The target was the toxin RelG from Actinomycetes.

Target sequence: MSEAKVVLLPEARDDLEDLDGAAQKIVLKGLLKLRSEPAQRGAPLGSRRTGNLTGLRKLVVGNRDYRIVYDVQDDGTIVVVWVIGRRADDEVYRLAVARLETYTGDRRKRAILRQILDTAWGR

Starting minibinder sequence: SPASASSSAASSSPAERAERARVRIEAEEILRESERRGGPNSEETRELALVRAAFDIDDMPASTIRRFIENIRRAARQ

Structure prediction before any mutation:
């Protein structure tokens, strides 16, 4: 099948813009890898003790300096990027959970996510 | 609209989409010139091909893509 569509949440775009140019390039290469077989790349994001309660995945890039936290929709056709960070896994996990809580608990954020997904699906 | 409205846009604005389109055309031209000058396997050409692929990432900022292009061209002059 053709490549998956990769979309950044507004907060992930801000994360990327906060990185220096060398880090941005490393992350770009990782984002482009997610266009192919995104559900098979990376690893589930989460604690081994509690399991992956977010359903999100992480891709580690740049000699383990950076993480891309993402969700794979609809049989791998859409990738939504939730977090881009240069931090250890625990901090990236906590940020991802905080963003999920915001997007589920805030009506404006829910509408933004719905619009992003609708646009990506062509609906 | 005010600068805060542009900074708070959740999705790309018409102005941002227009800038992305302009940068895309520019990147394609620069890539073709690089291929002619150094061939498809030169470092400059491979880096510019990566920049062209960046347009497949929704909401990748046009300013970030311009920064990539400028850095690649500067390195190629040295």
């Amino acid at each position: 099948m053709s490549e998956a569509k990769v979309v950044l949440l507004p907060e992930a775009r801000d994360d990327l813009e906060d990185l220096d140019g060398a880090a941005q390039k490393i992350v770009l290469k990782g984002l482009l890898k997610l266009r192919s077989e995104p559900a098979q790349r990376g690893a589930p994001l989460g604690s081994r003790r509690t399991g992956n309660l977010t359903g999100l995945r992480k891709l580690v890039v740049g000699n383990r300096d950076y993480r891309i936290v993402y969700d794979v929709q609809d049989d791998g056709t859409i990738v939504v990027v939730w977090v881009i960070g240069r931090r250890a896994d625990d901090e990236v996990y906590r940020l991802a959970v905080a963003r999920l809580e915001t997007y589920t608990g805030d009506r404006r954020k829910r509408a933004i996510l719905r619009q992003i997904l609708d646009t990506a699906w062509g609906r | 609209s005010p600068a805060s409205a542009s900074s708070s846009a959740a999705s790309s604005s018409p102005a941002e989409r227009a800038e992305r389109a302009r940068v895309r055309i520019e990147a394609e031209e620069i890539l073709r010139e690089s291929e002619r000058r150094g061939g498809p396997n030169s470092e400059e050409t491979r880096e510019l091909a990566l920049v062209r692929a960046a347009f497949d990432i929704d909401d990748m900022p046009a300013s970030t893509i311009r920064r990539f292009i400028e850095n690649i061209r500067r390195a190629a002059r040295q």

Every structure and outcome described here was predicted computationally, and no binding was measured.

The first candidate carried D59I, in a binder loop where the aspartate only grazed target residues L8 and R13. It ranked worse than the starting design, which remained the current lead. The variant could not be placed on the target with confidence, so its contacts offered no explanation, although a branched, nonpolar side chain may be a poor neighbour for the target's arginine.

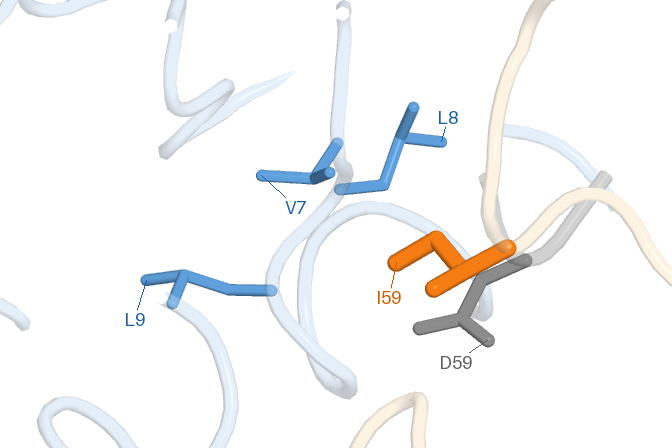
Binder mutation D59I beside target V7, L8 and L9, with the old side chain in gray, the new one in orange and target residues in blue. Throughout, dashed lines are the polar contacts of just the one model drawn; the text follows the consensus of the predictions, so the two can differ.

In the binder's second helix, E47W replaced a glutamate that formed a salt bridge with target K25. Predicted binding was reduced, and the glutamate was kept. No reliable model of the complex emerged. Tryptophan is bulky and uncharged, so the loss of the ion pair was a plausible cause.

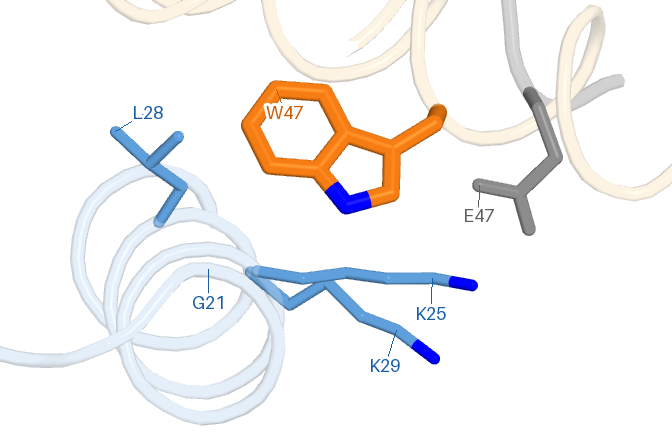
Binder mutation E47W with target G21, K25, L28 and K29.

F68Y added a hydroxyl to a ring in the binder's third helix that lay against target Q24, K25 and L28. This candidate underperformed the current lead in silico and was set aside. Its binding mode was uncertain, but a longer, more polar side chain may have been hard to accommodate against the target helix.

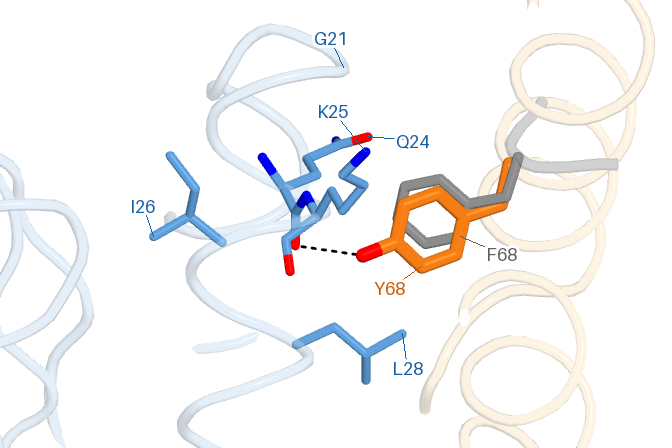
Binder mutation F68Y with target G21, Q24, K25, I26 and L28.

The binder's loop residue I57 nestled among target V6, L8, L31 and L32, and I57V shortened it by one carbon. The mutation was predicted to be deleterious and was not retained. The prediction did not settle on a dependable complex. Valine presumably filled this hydrophobic patch, where a target strand meets a helix, less completely.

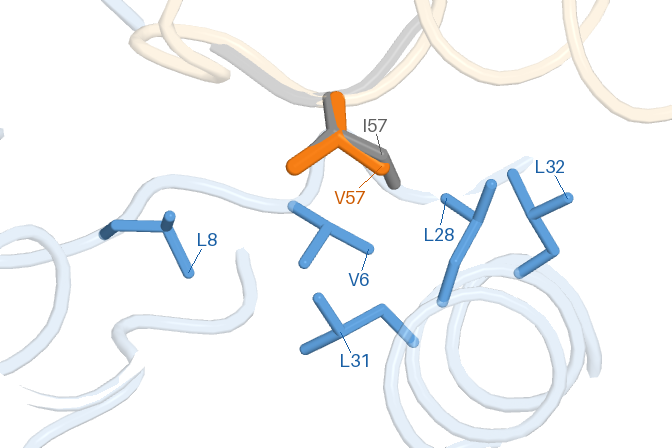
Binder mutation I57V among target V6, L8, L28, L31 and L32.

Further along the same loop, M60F exchanged a methionine that touched target L16 for phenylalanine. Predicted binding was greatly improved, and the candidate became the current lead. The ring kept the contact with L16 and also reached target L28 and L31. Nearby, binder P61 gained a contact with target L16, and binder T64 with target Q24. A broad, rigid ring probably filled the space between the leucines better than flexible methionine, and may have helped to seat the neighbouring residues.

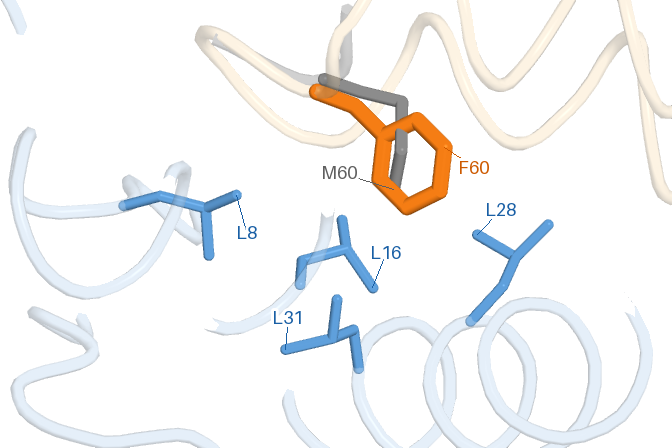
Binder mutation M60F with target L8, L16, L28 and L31.

In the current lead, binder I57 contacted target V6, L8, L31, L32 and R35. The candidate bearing I57P ranked far worse and was discarded. It had no trustworthy placement on the target. Proline lacks the reach of isoleucine and restricts the backbone, so it may have both vacated the hydrophobic patch and distorted the loop.

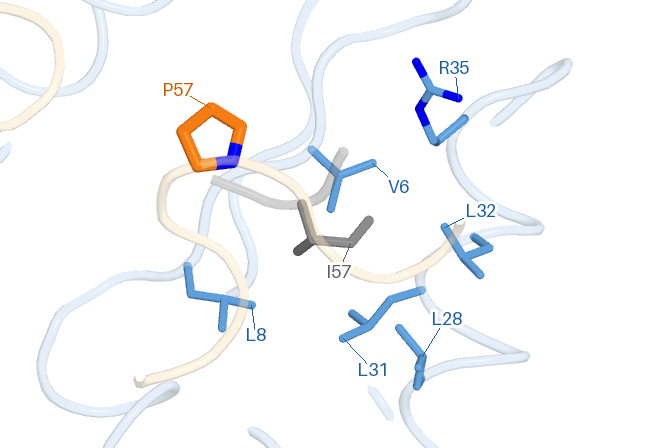
Binder mutation I57P, overlaid on the earlier design's pose, with target V6, L8, L28, L31, L32 and R35.

I57K put a positively charged side chain in place of the same isoleucine, with its largely nonpolar contacts. Predicted binding was sharply reduced, and the current lead stood. The binder adopted a different pose, in which K57 lay against target R110, close to a like charge. The cost of burying lysine among valine and leucines probably disfavored the original arrangement.

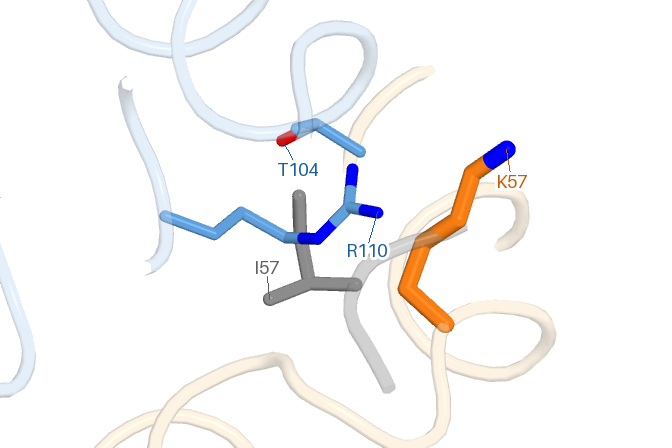
Binder mutation I57K near target T104 and R110, with the earlier binder overlaid on the candidate's pose.

A54V enlarged an alanine in the binder's second helix whose methyl group rested on target L28. It was predicted to be strongly deleterious, so alanine stayed. The complex could not be modelled with confidence. The helix probably approached L28 too closely to admit a branched side chain.

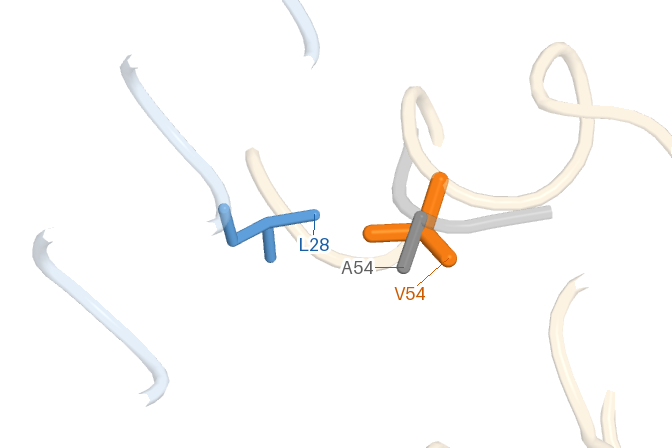
Binder mutation A54V opposite target L28.

With E47Q, the binder glutamate paired with target K25 became a neutral amide of similar size. The candidate underperformed in silico and was not carried forward. Q47 still reached K25, but through a hydrogen bond instead of a salt bridge, and binder D56 lost its packing against target R35. Because shape was nearly conserved, the result suggested that the negative charge mattered at position 47.

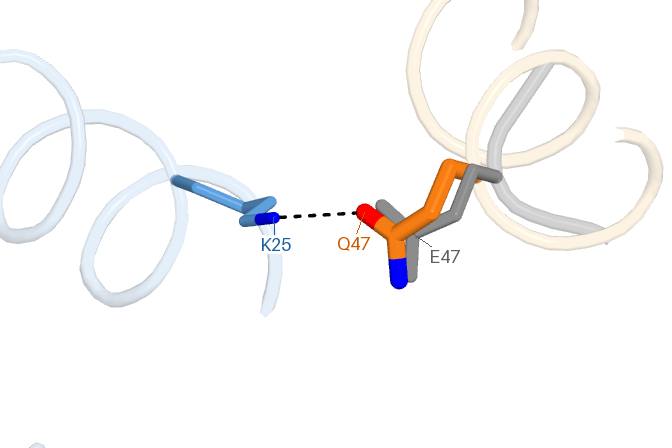
Binder mutation E47Q beside target K25.

In the binder's third helix, T64S removed a methyl group from a threonine that leaned on target Q24. Predicted binding was reduced, and threonine was retained. Serine formed a hydrogen bond to Q24 in place of the packing contact, while binder D56 again ceased to pack against target R35. A hydrogen bond that competes with water may have been poor compensation for the lost nonpolar surface.

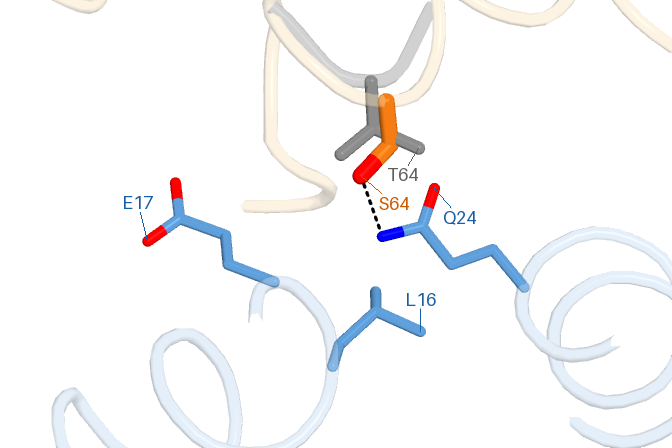
Binder mutation T64S with target L16, E17 and Q24.

D59N converted the binder loop aspartate that brushed target L8 and R13 into its amide. This candidate ranked better and took over as the current lead. N59 packed against L8 and made hydrogen bonds to the L8 backbone and to R13. Asparagine can donate as well as accept hydrogen bonds through its side chain, which probably set it apart from both aspartate and isoleucine. Packing between binder D56 and target R35 disappeared here too, so that loss alone was unlikely to explain the two preceding results.

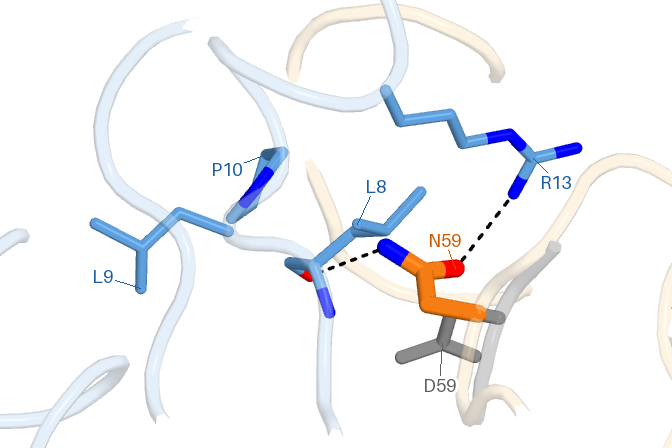
Binder mutation D59N with target L8, L9, P10 and R13.

The binder's loop proline, which lay against target R13, L16 and E17, was replaced in P61A. The candidate underperformed the current lead in silico by a wide margin and was dropped. Alanine still touched R13 and E17 but no longer reached L16. Proline probably contributed both a nonpolar contact and a backbone constraint that held the loop in shape next to binder F60.

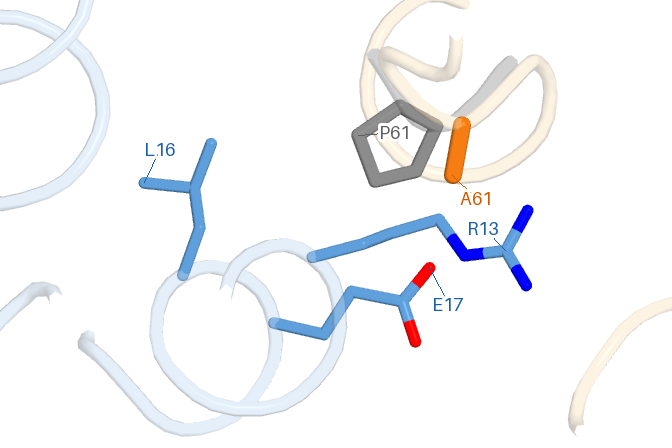
Binder mutation P61A with target R13, L16 and E17.

D58E lengthened a binder loop residue that touched target V7 and formed backbone-to-backbone hydrogen bonds with target V6 and L8. Predicted binding was essentially unchanged, and the current lead kept its aspartate. Glutamate made the same contacts. This pairing with the target strand ran through the main chain, which would explain why either acidic side chain served.

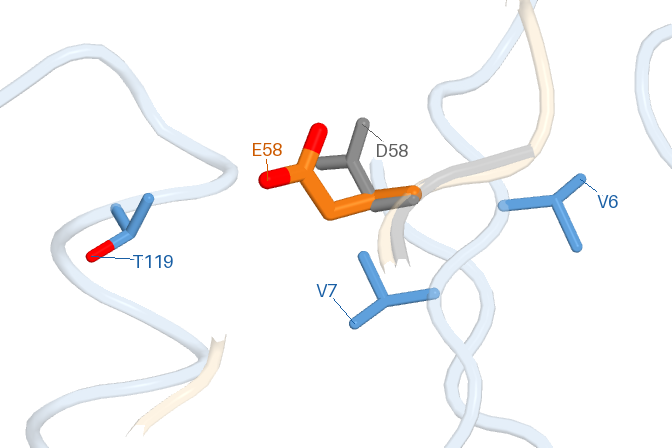
Binder mutation D58E with target V6, V7 and T119.

F68L placed a smaller, aliphatic residue in the binder's third helix, where phenylalanine by then contacted target Q24 and K25. The mutation was predicted to be beneficial and was incorporated into the current lead. L68 lay against target G21 and K25, while binder L50 lost a contact with target L28. Together with the tyrosine result, this suggested that a compact nonpolar group fitted the helix surface near the glycine better than an aromatic ring.

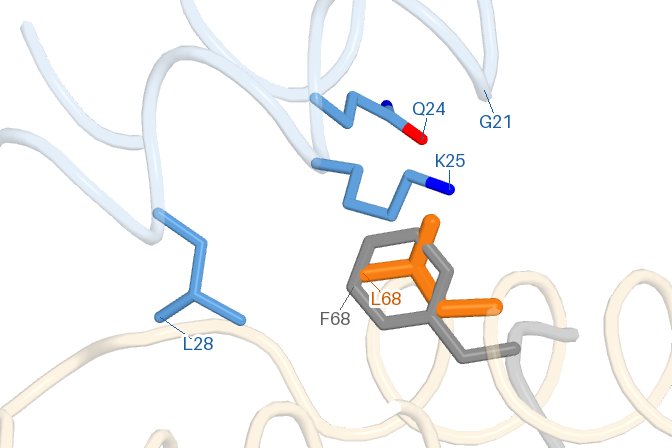
Binder mutation F68L with target G21, Q24, K25 and L28.

I57P was then introduced into this updated background, in which the binder's isoleucine touched target V6, L8, L31 and L32. Predicted binding was again greatly reduced, and isoleucine remained. As before, no credible pose was obtained. The mutations adopted in the meantime had apparently not relieved the dependence on this side chain or on the local backbone shape.

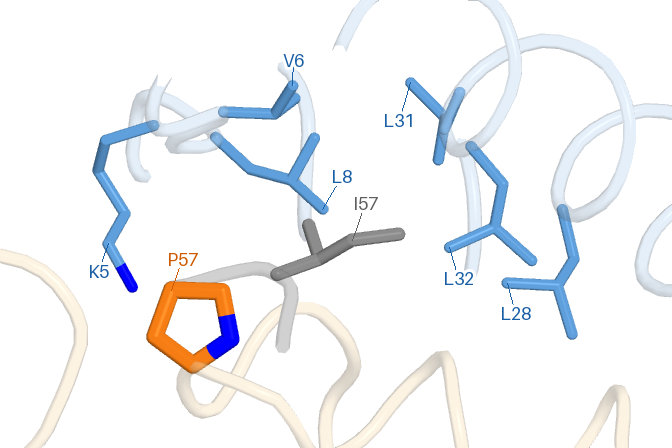
Binder mutation I57P, overlaid on the earlier design's pose, with target K5, V6, L8, L28, L31 and L32.

A54M substituted a long, flexible side chain for the binder alanine facing target L28. It ranked far worse and was rejected. The binder's position on the target was left unresolved. Methionine is unbranched and sits comfortably in helices, so its resemblance to valine in outcome pointed to lack of room as the shared problem.

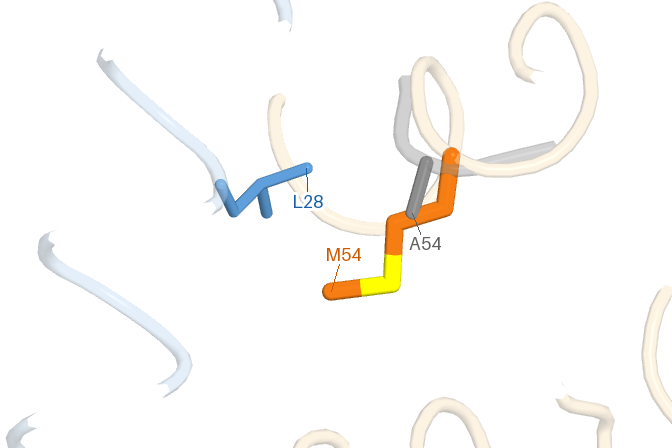
Binder mutation A54M opposite target L28.

E47D shortened the binder's salt-bridge partner for target K25 while keeping its charge. The mutation was predicted to be neutral and was not adopted. Aspartate preserved the salt bridge, and binder L50 gained a contact with target L32. Set beside tryptophan and glutamine, it implied that charge counted for more than side-chain length at this position.

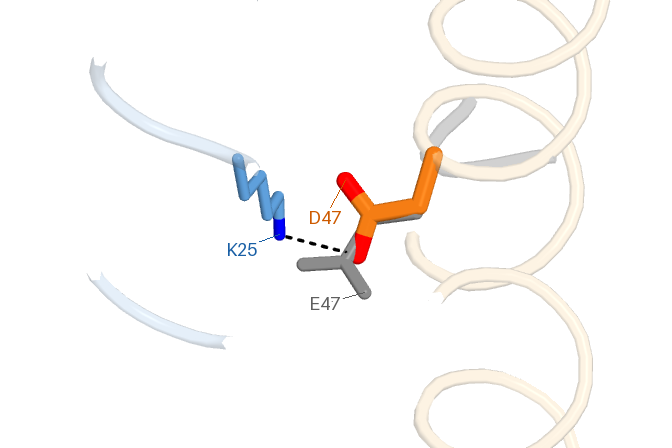
Binder mutation E47D beside target K25.

A53I added bulk to the binder's second helix at an alanine that touched target L32. The current lead outperformed this candidate in silico and was kept. Isoleucine still contacted L32, and binder L50 now did so as well, so the contacts did not explain the decline. Crowding, or the lower helix propensity of isoleucine, may have contributed.

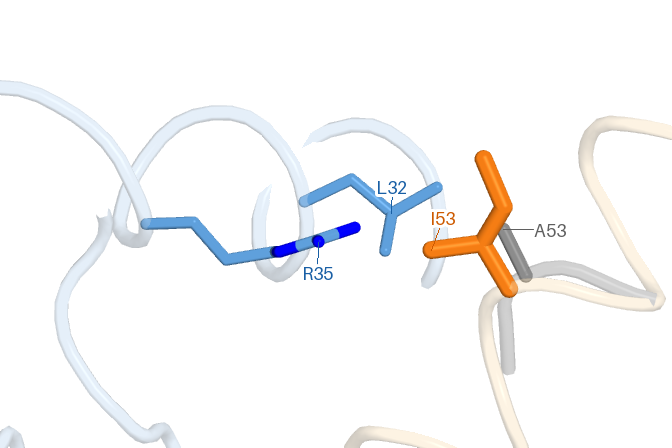
Binder mutation A53I with target L32 and R35.

In the loop near the binder's N terminus, A9L replaced an alanine that made only marginal contact with target P10 and I112. The candidate ranked about level with the current lead, which was left as it was. Leucine found no persistent partner on the target, suggesting that this position lay outside the working interface.

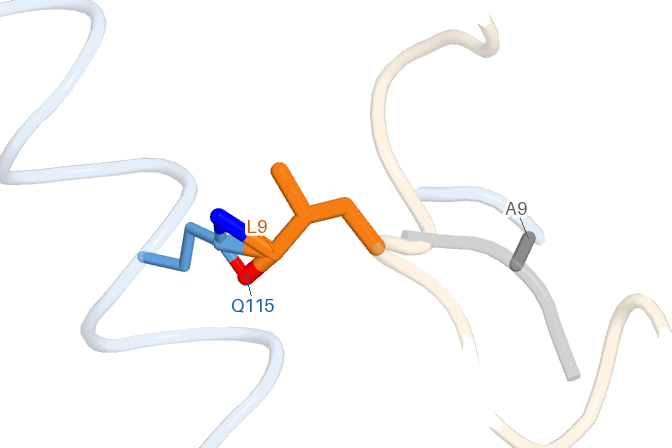
Binder mutation A9L near target Q115, with the earlier binder overlaid on the candidate's pose.

The best design overall combined M60F, D59N and F68L. It ranked far better than the starting design, and its interface was predicted with confidence.

Final minibinder sequence: SPASASSSAASSSPAERAERARVRIEAEEILRESERRGGPNSEETRELALVRAAFDIDNFPASTIRRLIENIRRAARQ

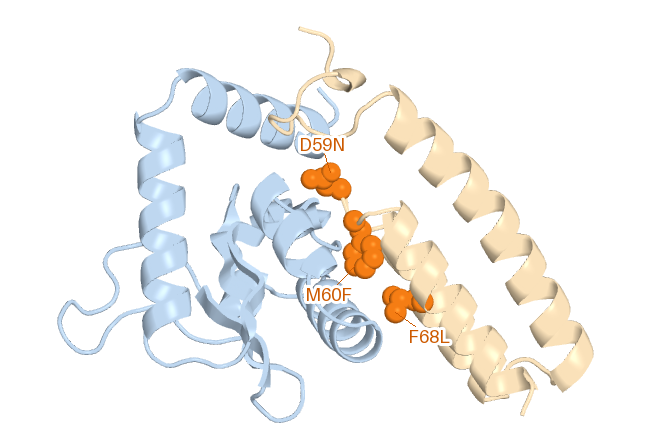
The whole final complex, with the target in pale blue, the binder in pale orange and the side chains that differ from the start as orange spheres.

The predictions favored a binder whose loop at positions 57 to 61 carried the core of the interface. Isoleucine at 57 covered target V6, L8, L31 and L32, phenylalanine at 60 spanned target L16, L28 and L31, and proline at 61 lay against target R13, L16 and E17. Between these nonpolar anchors, the loop hydrogen-bonded to the target strand. Position 58 did so through its backbone and accepted either acidic residue, whereas position 59 did best with asparagine, whose amide could bond to the backbone of target L8.

In the flanking binder helices, the predictions favored a negative charge of either length at 47 opposite target K25, threonine over serine at 64 against target Q24, and leucine over an aromatic ring at 68 near target G21. Alanine was preferred at 53 and especially at 54, facing target L32 and L28 respectively. The changes to avoid, as modelled, were adding bulk at those alanines, removing the charge at 47, placing isoleucine at 59, giving up the proline at 61, and putting a shorter, charged or backbone-restricting residue at 57.